# Recognising a strand edge and its neighbouring helices with a nanobody

A site built from strand, helix and loop poses several chemical problems at once. Exposed backbone needs hydrogen-bond partners in the right geometry, nonpolar side chains need a complementary surface, and carboxylates must either stay hydrated or find polar partners. The site considered here, on a helix-turn-helix domain protein from Mycolicibacterium, presents all of these to a nanobody (VHH).

Target sequence: MENTRVDEAAAYFADRLRTLMGGHLAVQPRTGRQRRVTPLSVHRMLQVEHPDLKLSQTQWYRYCNGVASPRLNEVCAVADIFGVTPSYFVRDTHPH

Starting nanobody: QVQLVESGGGLVQAGDSLRLSCAASGRTFSRYEAGWFRQAPGKERERVASISPSGGSTDYADSVKGRFTISRDNAKRTLYLQMNTLKPEDTAVYYCAAGRAGLYGYWGQGTQVTVSS

Predicted structure:
Amino acid sequence: MENTRVDEAAAYFADRLRTLMGGHLAVQPRTGRQRRVTPLSVHRMLQVEHPDLKLSQTQWYRYCNGVASPRLNEVCAVADIFGVTPSYFVRDTHPH
Amino acid sequence: QVQLVESGGGLVQAGDSLRLSCAASGRTFSRYEAGWFRQAPGKERERVASISPSGGSTDYADSVKGRFTISRDNAKRTLYLQMNTLKPEDTAVYYCAAGRAGLYGYWGQGTQVTVSS
Repeated sequence: MENTRVDEAAAYFADRLRTLMGGHLAVQPRTGRQRRVTPLSVHRMLQVEHPDLKLSQTQWYRYCNGVASPRLNEVCAVADIFGVTPSYFVRDTHPH
Repeated sequence: QVQLVESGGGLVQAGDSLRLSCAASGRTFSRYEAGWFRQAPGKERERVASISPSGGSTDYADSVKGRFTISRDNAKRTLYLQMNTLKPEDTAVYYCAAGRAGLYGYWGQGTQVTVSS
């Protein structure tokens, strides 16, 4: 019993997002204060930078936890926030 | 997506000036905000200066205001830090960094700056 492509895509997105969040520093421009990147902070940035997504916090956390796959336009918006290409979040068929 | 390489570090005396450069690979550098960070032994990395993608807005740590100037040349994909009136407390490894929306995820390997008294 396995719907592996949807489950793999959701898990892959969540894993890649977690890696990006752990590898980035959030820096307040005026003070230089550094903060860890959190799912909530990314959601807030998505709401500011991509308001037409209309992505709820509840659905966003489902993506972060790997229990739902984002739509393609949502993947592109997250990629834009982090300055990566959307392919960063999409499993490559050539793993090596 | 962007590789960053710092240069221009070295050993100087207090009061000297030094100019750091950061070469960026990739055509998207101009879309990123950029900054210089530094880390002295045993201390946390700190932001020294940051600059907007266009170069129109800059921010500085209080400890370097008036002495350091960040700039960028997007046509050459290069970030600069002009460091004047250097003090021993400026001794650190200096890192070039880039990102978007205050999120810095691209980092160079660092260049050592040592200021002797």

Residues are numbered sequentially along each chain, without an antibody numbering scheme. All structures and outcomes here are computed, and none has been confirmed by experiment.

In the starting model, the binder's CDR3 loop lies along a target strand, with binder Gly102 and Tyr104 forming main-chain hydrogen bonds to target Val27 and Leu25, respectively. Binder Leu103 lies against target His24, Ala26, Met45 and Phe82, and binder Arg100 forms a salt bridge with target Asp80. The nanobody's framework also takes part, setting Phe37 and Arg47 against target Val27 and Trp107 against target Leu25. Each variant is made from, and compared with, the current lead, meaning the best design so far.

## 1. Gly102Glu

The Gly102Glu variant is predicted to bind the target worse than the starting design. Binder Gly102, in CDR3, pairs its backbone with that of target Val27, and glutamate adds both bulk and negative charge beside this pairing. The variant cannot be placed reliably on the target, so the contacts do not reveal which property is responsible. Glycine stays.

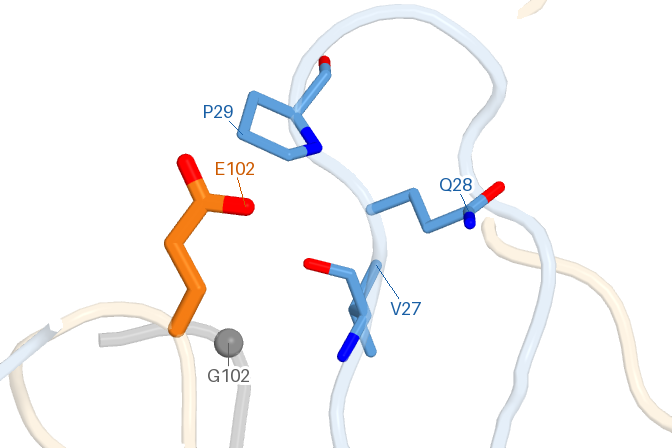
Gly102Glu beside target Val27, Gln28 and Pro29, with the old residue in gray, the new side chain in orange and the target's residues in blue. The close-ups each come from a single predicted structure, whose polar contacts are dashed; the description keeps to bonds found in a majority of the models.

## 2. Gly105Ser

According to the prediction, Gly105Ser makes the binder worse at holding the target. This CDR3 glycine only grazes target Gly23 and His24, yet with serine no dependable binding arrangement emerges. Glycine may allow a backbone conformation or a close approach that even a small side chain hinders. The starting design remains the lead.

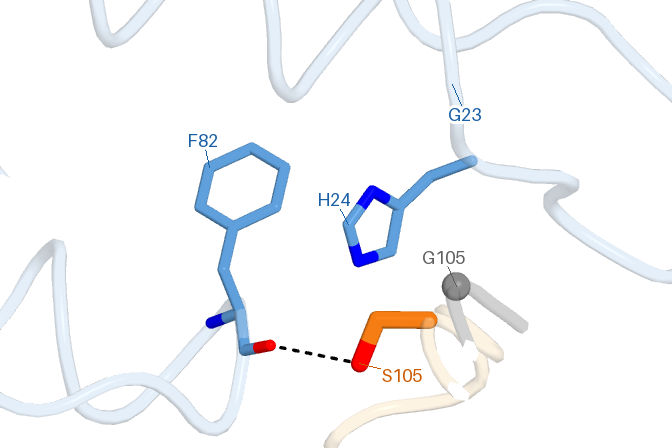
Gly105Ser with target Gly23, His24 and Phe82.

## 3. Leu103Ala

For Leu103Ala, the computed verdict is an impaired binder. The CDR3 leucine spans target His24, Ala26, Met45 and Phe82, linking the strand region to the helices through a largely nonpolar patch. Alanine's methyl group is probably too short to cover that surface, and the variant has no well-defined position on the target. Leucine is retained.

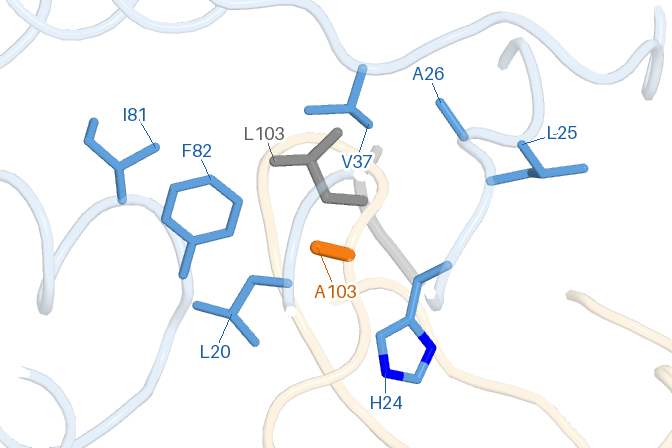
Leu103Ala among target residues including His24, Ala26, Val37 and Phe82.

## 4. Tyr106Trp

Relative to the current lead, Tyr106Trp is expected to benefit binding. In CDR3, the tyrosine hydrogen-bonds to the backbone of target Gly83, whereas the tryptophan rests against target Val84. Packing is also lost between binder Tyr32 and target Gly83, and between binder Leu103 and target His24. Laying a broad indole on valine plausibly repays these losses, since an exposed hydrogen bond competes with water and often contributes little. This variant becomes the lead.

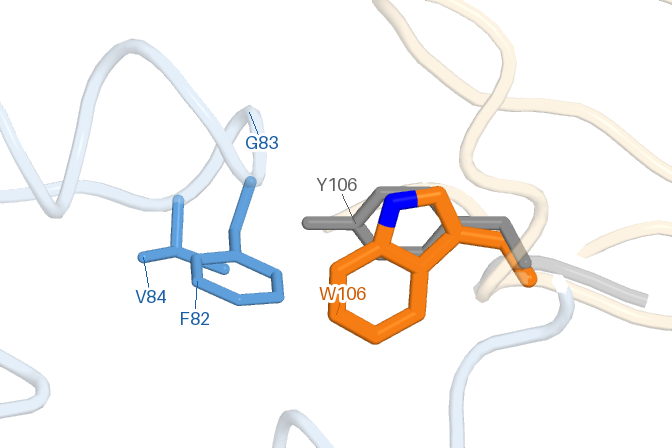
Tyr106Trp next to target Phe82, Gly83 and Val84.

## 5. Asp59Glu

The Asp59Glu variant is predicted to bind about as well as the current lead. This CDR2 residue touches target Pro29 in both forms. An extra methylene preserves the charge and finds no new partner, which is consistent with the neutral result. The mutation is not carried forward.

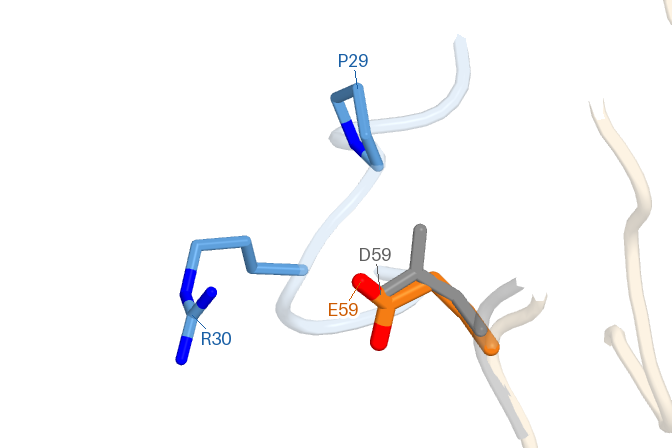
Asp59Glu near target Pro29 and Arg30.

## 6. Leu103Val

By the prediction, Leu103Val makes the binder much worse at holding the target. In the lead, the leucine contacts target Ala26, Met45 and Phe82, while the valine variant yields no trustworthy complex. Valine is also hydrophobic, but it is shorter and branches next to the backbone. The result suggests that this patch requires reach and shape as well as nonpolar character. The lead is unchanged.

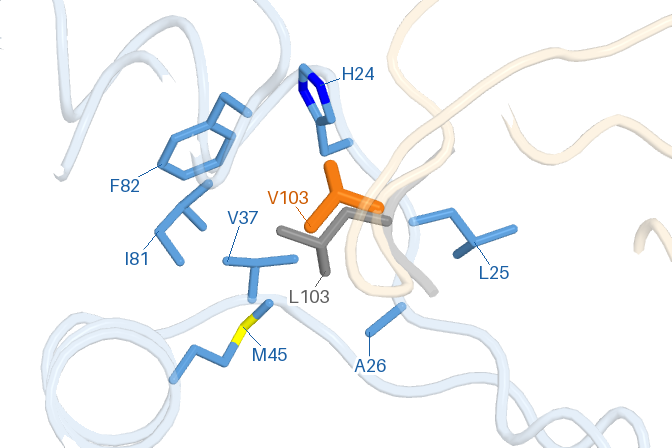
Leu103Val laid onto the earlier design's pose, with target residues including Ala26, Met45 and Phe82.

## 7. Leu103Ser + Tyr104Leu

The computed verdict on Leu103Ser + Tyr104Leu is a severely impaired binder. A small polar residue replaces the leucine facing target Ala26, Met45 and Phe82. Next to it in CDR3, an aliphatic residue replaces the tyrosine that pairs with the backbone of target Leu25 and leans on target Val27. The resulting complex is too uncertain to interpret. Earlier variants make the loss of binder Leu103 a plausible cause, but the effects cannot be separated, and neither mutation is kept.

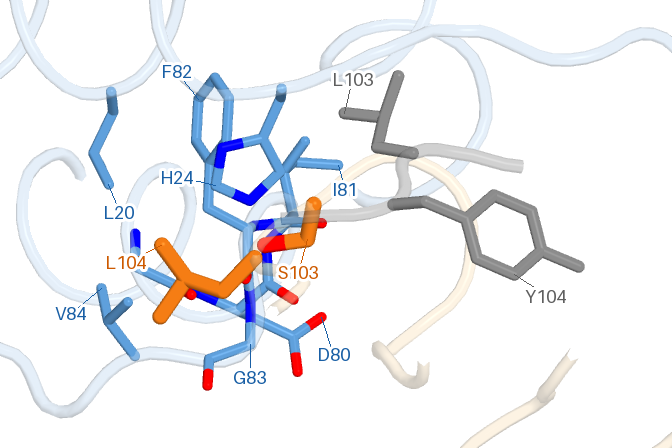
Leu103Ser + Tyr104Leu superimposed on the earlier design's pose, with target residues including His24, Ile81 and Phe82.

## 8. Gly102Asp

Against the current lead, Gly102Asp is expected to be strongly detrimental to binding. The glycine makes a main-chain hydrogen bond to target Val27, but the aspartate variant settles into no reliable orientation. Both acidic residues have now fared poorly here, possibly because a carboxylate is costly to desolvate so near the paired backbones. Crowding is another possibility. The lead keeps glycine.

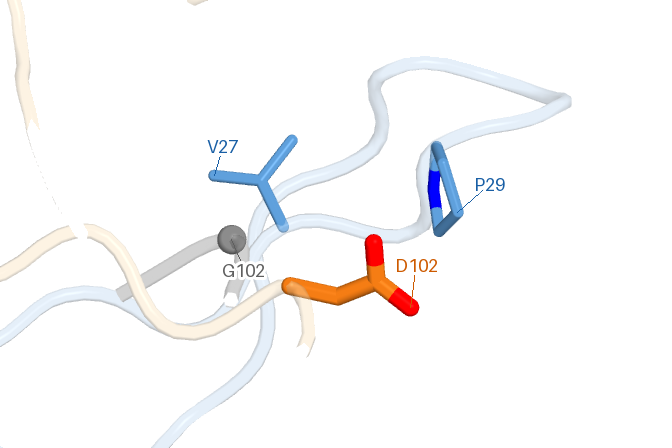
Gly102Asp beside target Val27 and Pro29.

## 9. Ala101Tyr + Gly102Ser

The Ala101Tyr + Gly102Ser variant is predicted to bind the target far better. Binder Ala101, in CDR3, scarcely reaches target Met45 and Glu49. Tyrosine extends across the target's helical residues Met45, Glu49, Asp80 and Ile81, and hydrogen-bonds to Asp80. A phenol suits such a mixed surface, offering a ring to the nonpolar groups and a hydroxyl to the carboxylate.

Binder Ser102 preserves the backbone bond to target Val27 and adds contact with target Pro29, so this position can accept a side chain, at least beside tyrosine. The contacts suggest a larger role for the tyrosine, although this comparison cannot divide the credit. Both mutations enter the lead.

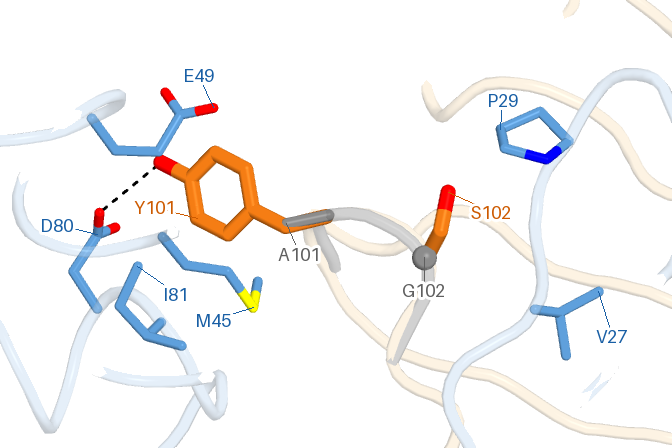
Ala101Tyr + Gly102Ser with target Val27, Pro29, Met45, Glu49, Asp80 and Ile81.

## 10. Tyr101Ile + Trp106Leu

According to the prediction, Tyr101Ile + Trp106Leu greatly weakens the binder's hold. Of the tyrosine's partners, isoleucine retains only target Ile81. Binder Trp106 touches target His24 and Val84 in this lead, whereas leucine makes no persistent contact. Binder Gln1 also loses its packing on target Val84, and binder Tyr32 and Arg100 lose contacts with target Gly83. The smaller side chains appear unable to cover what the rings did, though their separate costs are unknown. The lead stands.

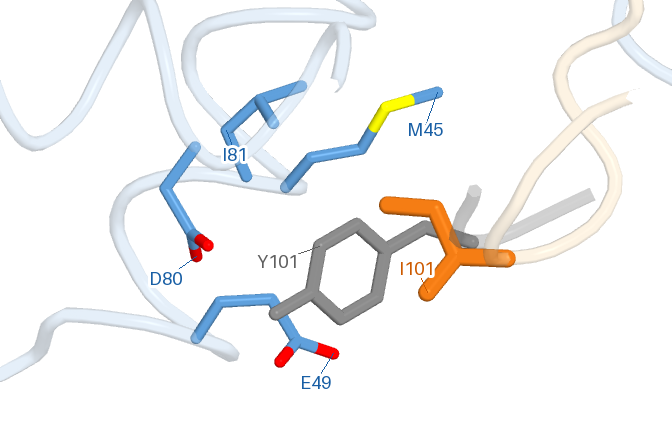
The Tyr101Ile mutation with target Met45, Glu49, Asp80 and Ile81.

## 11. Glu33Asp

For Glu33Asp, the modelled verdict is an improved binder. Neither side chain at this CDR1 position makes lasting contact with the target, and the only contact change is that binder Arg100 ceases to pack against target Gly83. The contacts do not explain the gain. Asp33 is carried forward in the new lead.

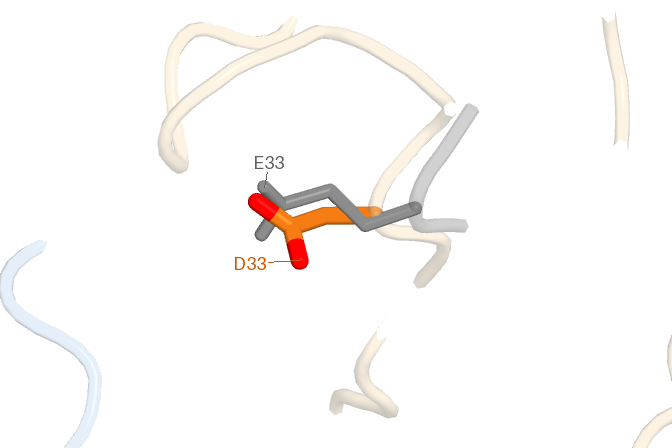
Glu33Asp, with no target residue close enough to be drawn.

## 12. Tyr104Trp

Tyr104Trp is expected to be detrimental to binding relative to the current lead. Tryptophan keeps both the backbone bond to target Leu25 and the contact with target Val27. However, binder Arg47 no longer rests on that valine, while binder Arg100 regains target Gly83. The larger ring may disturb the way CDR3 and the framework close around the valine together. Tyrosine stays.

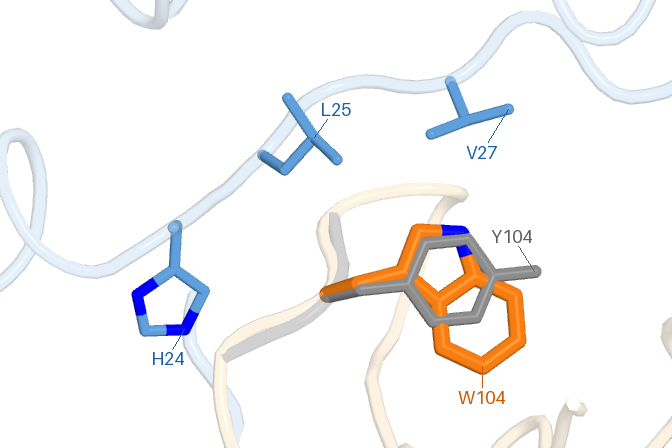
Tyr104Trp alongside target His24, Leu25 and Val27.

## 13. Tyr101Ile + Ser102Thr

The Tyr101Ile + Ser102Thr variant is predicted to bind far worse. Threonine reproduces serine's contacts with target Val27 and Pro29, but isoleucine touches only target Glu49 and has no hydroxyl to offer target Asp80. Elsewhere, binder Arg100 gains contact with target Ile81, and binder Asp59 parts from target Pro29. Loss of the tyrosine is the likelier cause, though a cost from threonine cannot be excluded. Neither mutation is adopted.

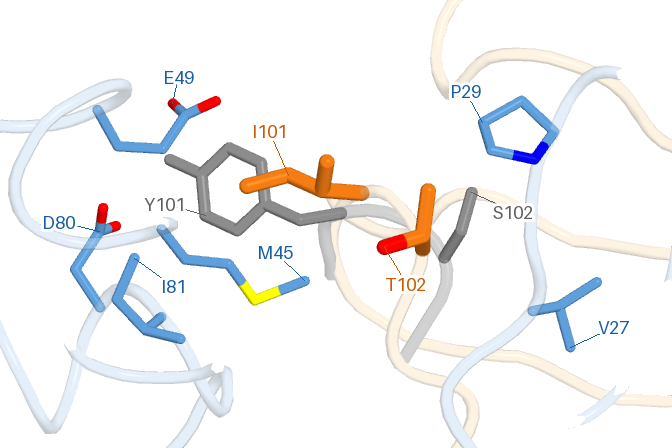
Tyr101Ile + Ser102Thr with target Val27, Pro29, Met45, Glu49, Asp80 and Ile81.

## 14. Ser102Arg

In the prediction, Ser102Arg leaves the binder no better or worse at holding the target. Arginine maintains the main-chain bond to target Val27 and the contact with target Pro29, and binder Arg100 picks up target Gly83. Tolerance of so long a side chain suggests that the useful interactions here lie close to the backbone. The lead retains serine.

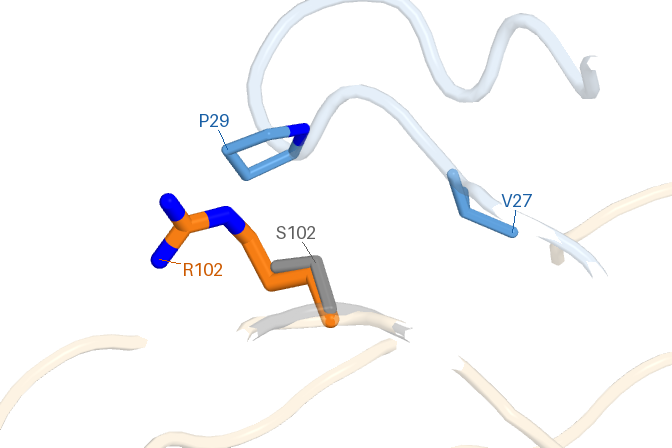
Ser102Arg beside target Val27 and Pro29.

## 15. Tyr101Gly

The computed verdict on Tyr101Gly is a greatly impaired binder. Glycine sustains none of the tyrosine's interactions with target Met45, Glu49, Asp80 and Ile81. Binder Gln1 and Asp59 also lose their packing on target Val84 and Pro29, respectively. New contacts from binder Arg100 to target Gly83 and from binder Leu103 to target Ile81 evidently do not compensate. As a single mutation, this isolates the importance of the tyrosine side chain, which remains in the lead.

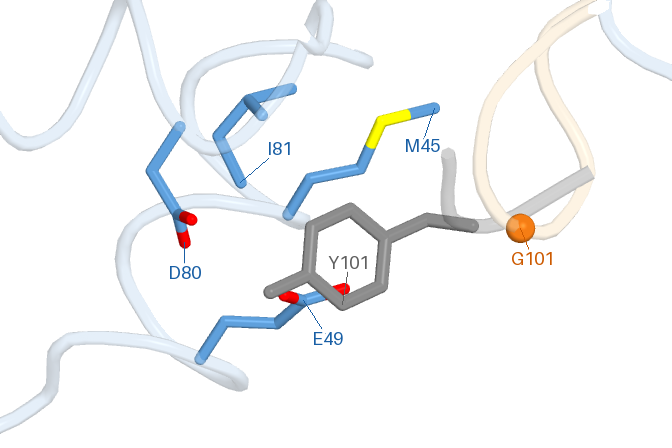
Tyr101Gly opposite target Met45, Glu49, Asp80 and Ile81.

## 16. Leu103Tyr

Compared with the current lead, Leu103Tyr is expected to harm binding severely. Leucine fits against target Ala26, Met45 and Phe82, whereas the tyrosine variant has no credible placement. Its rigid, hydroxyl-tipped ring may be too large or too polar for the patch. Since smaller replacements also fare poorly, a close match to leucine's shape is the simplest inference, and leucine is kept.

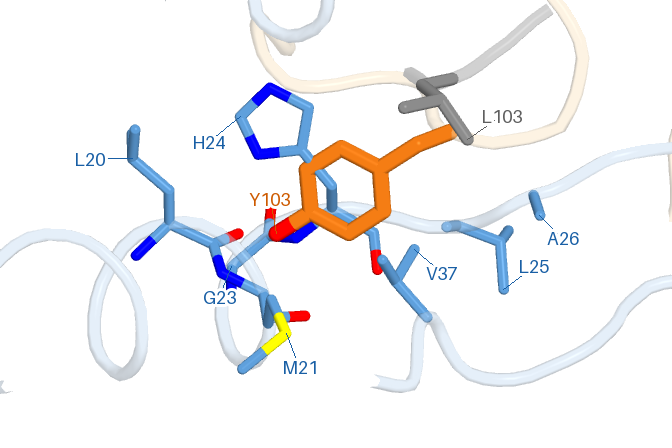
Leu103Tyr laid onto the earlier design's pose, with target residues including Leu20, His24, Ala26 and Val37.

## 17. Ser102Phe

The Ser102Phe variant is predicted to bind about as well as the current lead. The backbone bond to target Val27 and the contact with target Pro29 persist, and binder Arg100 again gains target Gly83. The equivalence of serine, arginine and phenylalanine points to charge rather than size as the difficulty with the acidic residues, although those were examined in earlier leads lacking Tyr101. Serine stays.

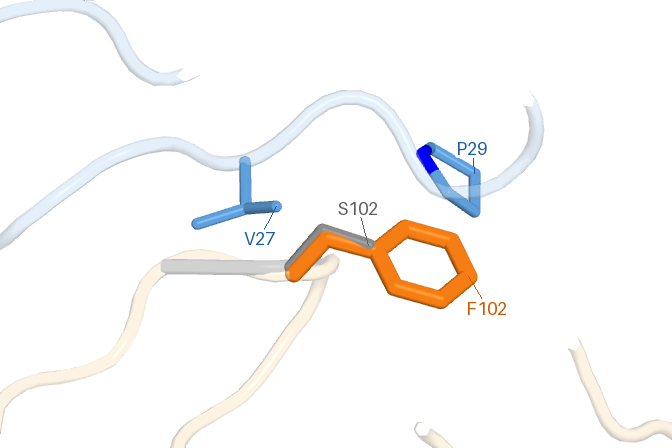
Ser102Phe next to target Val27 and Pro29.

## 18. Tyr101Trp

According to the prediction, Tyr101Trp makes the binder worse at holding the target. The indole still covers target Met45, Glu49 and Ile81, and binder Arg100 gains target Gly83, but the tyrosine's packing and hydrogen bond with target Asp80 are gone. The penalty is smaller than with glycine, suggesting that an aromatic surface supplies part of the benefit and a well-placed hydroxyl adds to it. The lead keeps tyrosine.

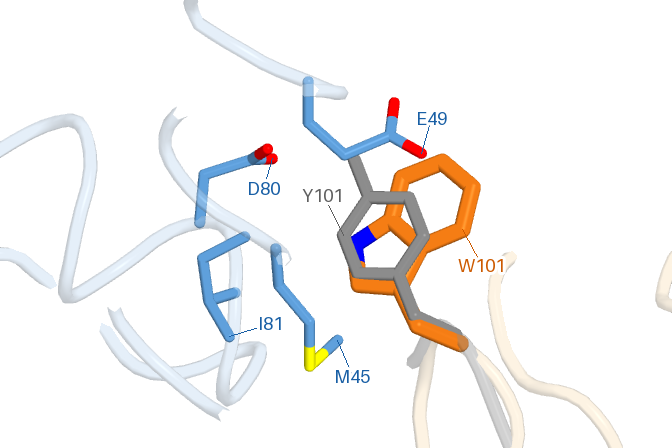
Tyr101Trp with target Met45, Glu49, Asp80 and Ile81.

## The resulting design

The best design overall is variant 11, which carries Glu33Asp + Ala101Tyr + Gly102Ser + Tyr106Trp. It is predicted to bind far better than the starting nanobody, and its interface is modelled with confidence.

Final nanobody: QVQLVESGGGLVQAGDSLRLSCAASGRTFSRYDAGWFRQAPGKERERVASISPSGGSTDYADSVKGRFTISRDNAKRTLYLQMNTLKPEDTAVYYCAAGRYSLYGWWGQGTQVTVSS

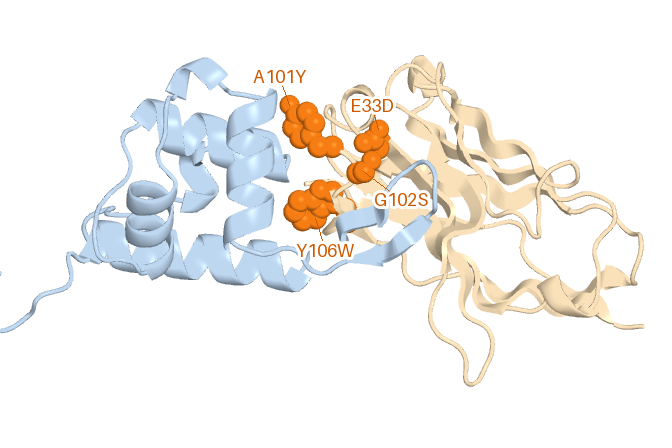
The whole final complex, with the target in pale blue, the binder in pale orange and the side chains that differ from the start as orange spheres.

## What this target asks of a binder

The predictions favor a CDR3 that pairs its backbone with target Leu25 and Val27 while directing well-fitted side chains toward the helices. At binder position 103 they favor leucine, set against target Ala26, Met45 and Phe82, over both shorter residues and tyrosine. At binder position 101 they favor tyrosine, which covers target Met45, Glu49 and Ile81 and hydrogen-bonds to target Asp80. Tryptophan is only a partial substitute there, and glycine and both isoleucine-containing variants fare much worse.

Around these anchors, the models prefer a binder with tyrosine over tryptophan at 104, glycine over serine at 105, and tryptophan at 106 against target Val84. Aspartate is favored over glutamate at binder position 33 for reasons the contacts leave open, and either acid serves at 59. The salt bridge from binder Arg100 to target Asp80 and the framework contacts around target Leu25 and Val27 persist in the final design, but no variant tests them directly.

Binder position 102 appears to work mainly through its backbone, accepting serine, arginine or phenylalanine beside Tyr101. The predictions favor avoiding an acidic residue there, and leaving the tyrosine and leucine on either side of it intact.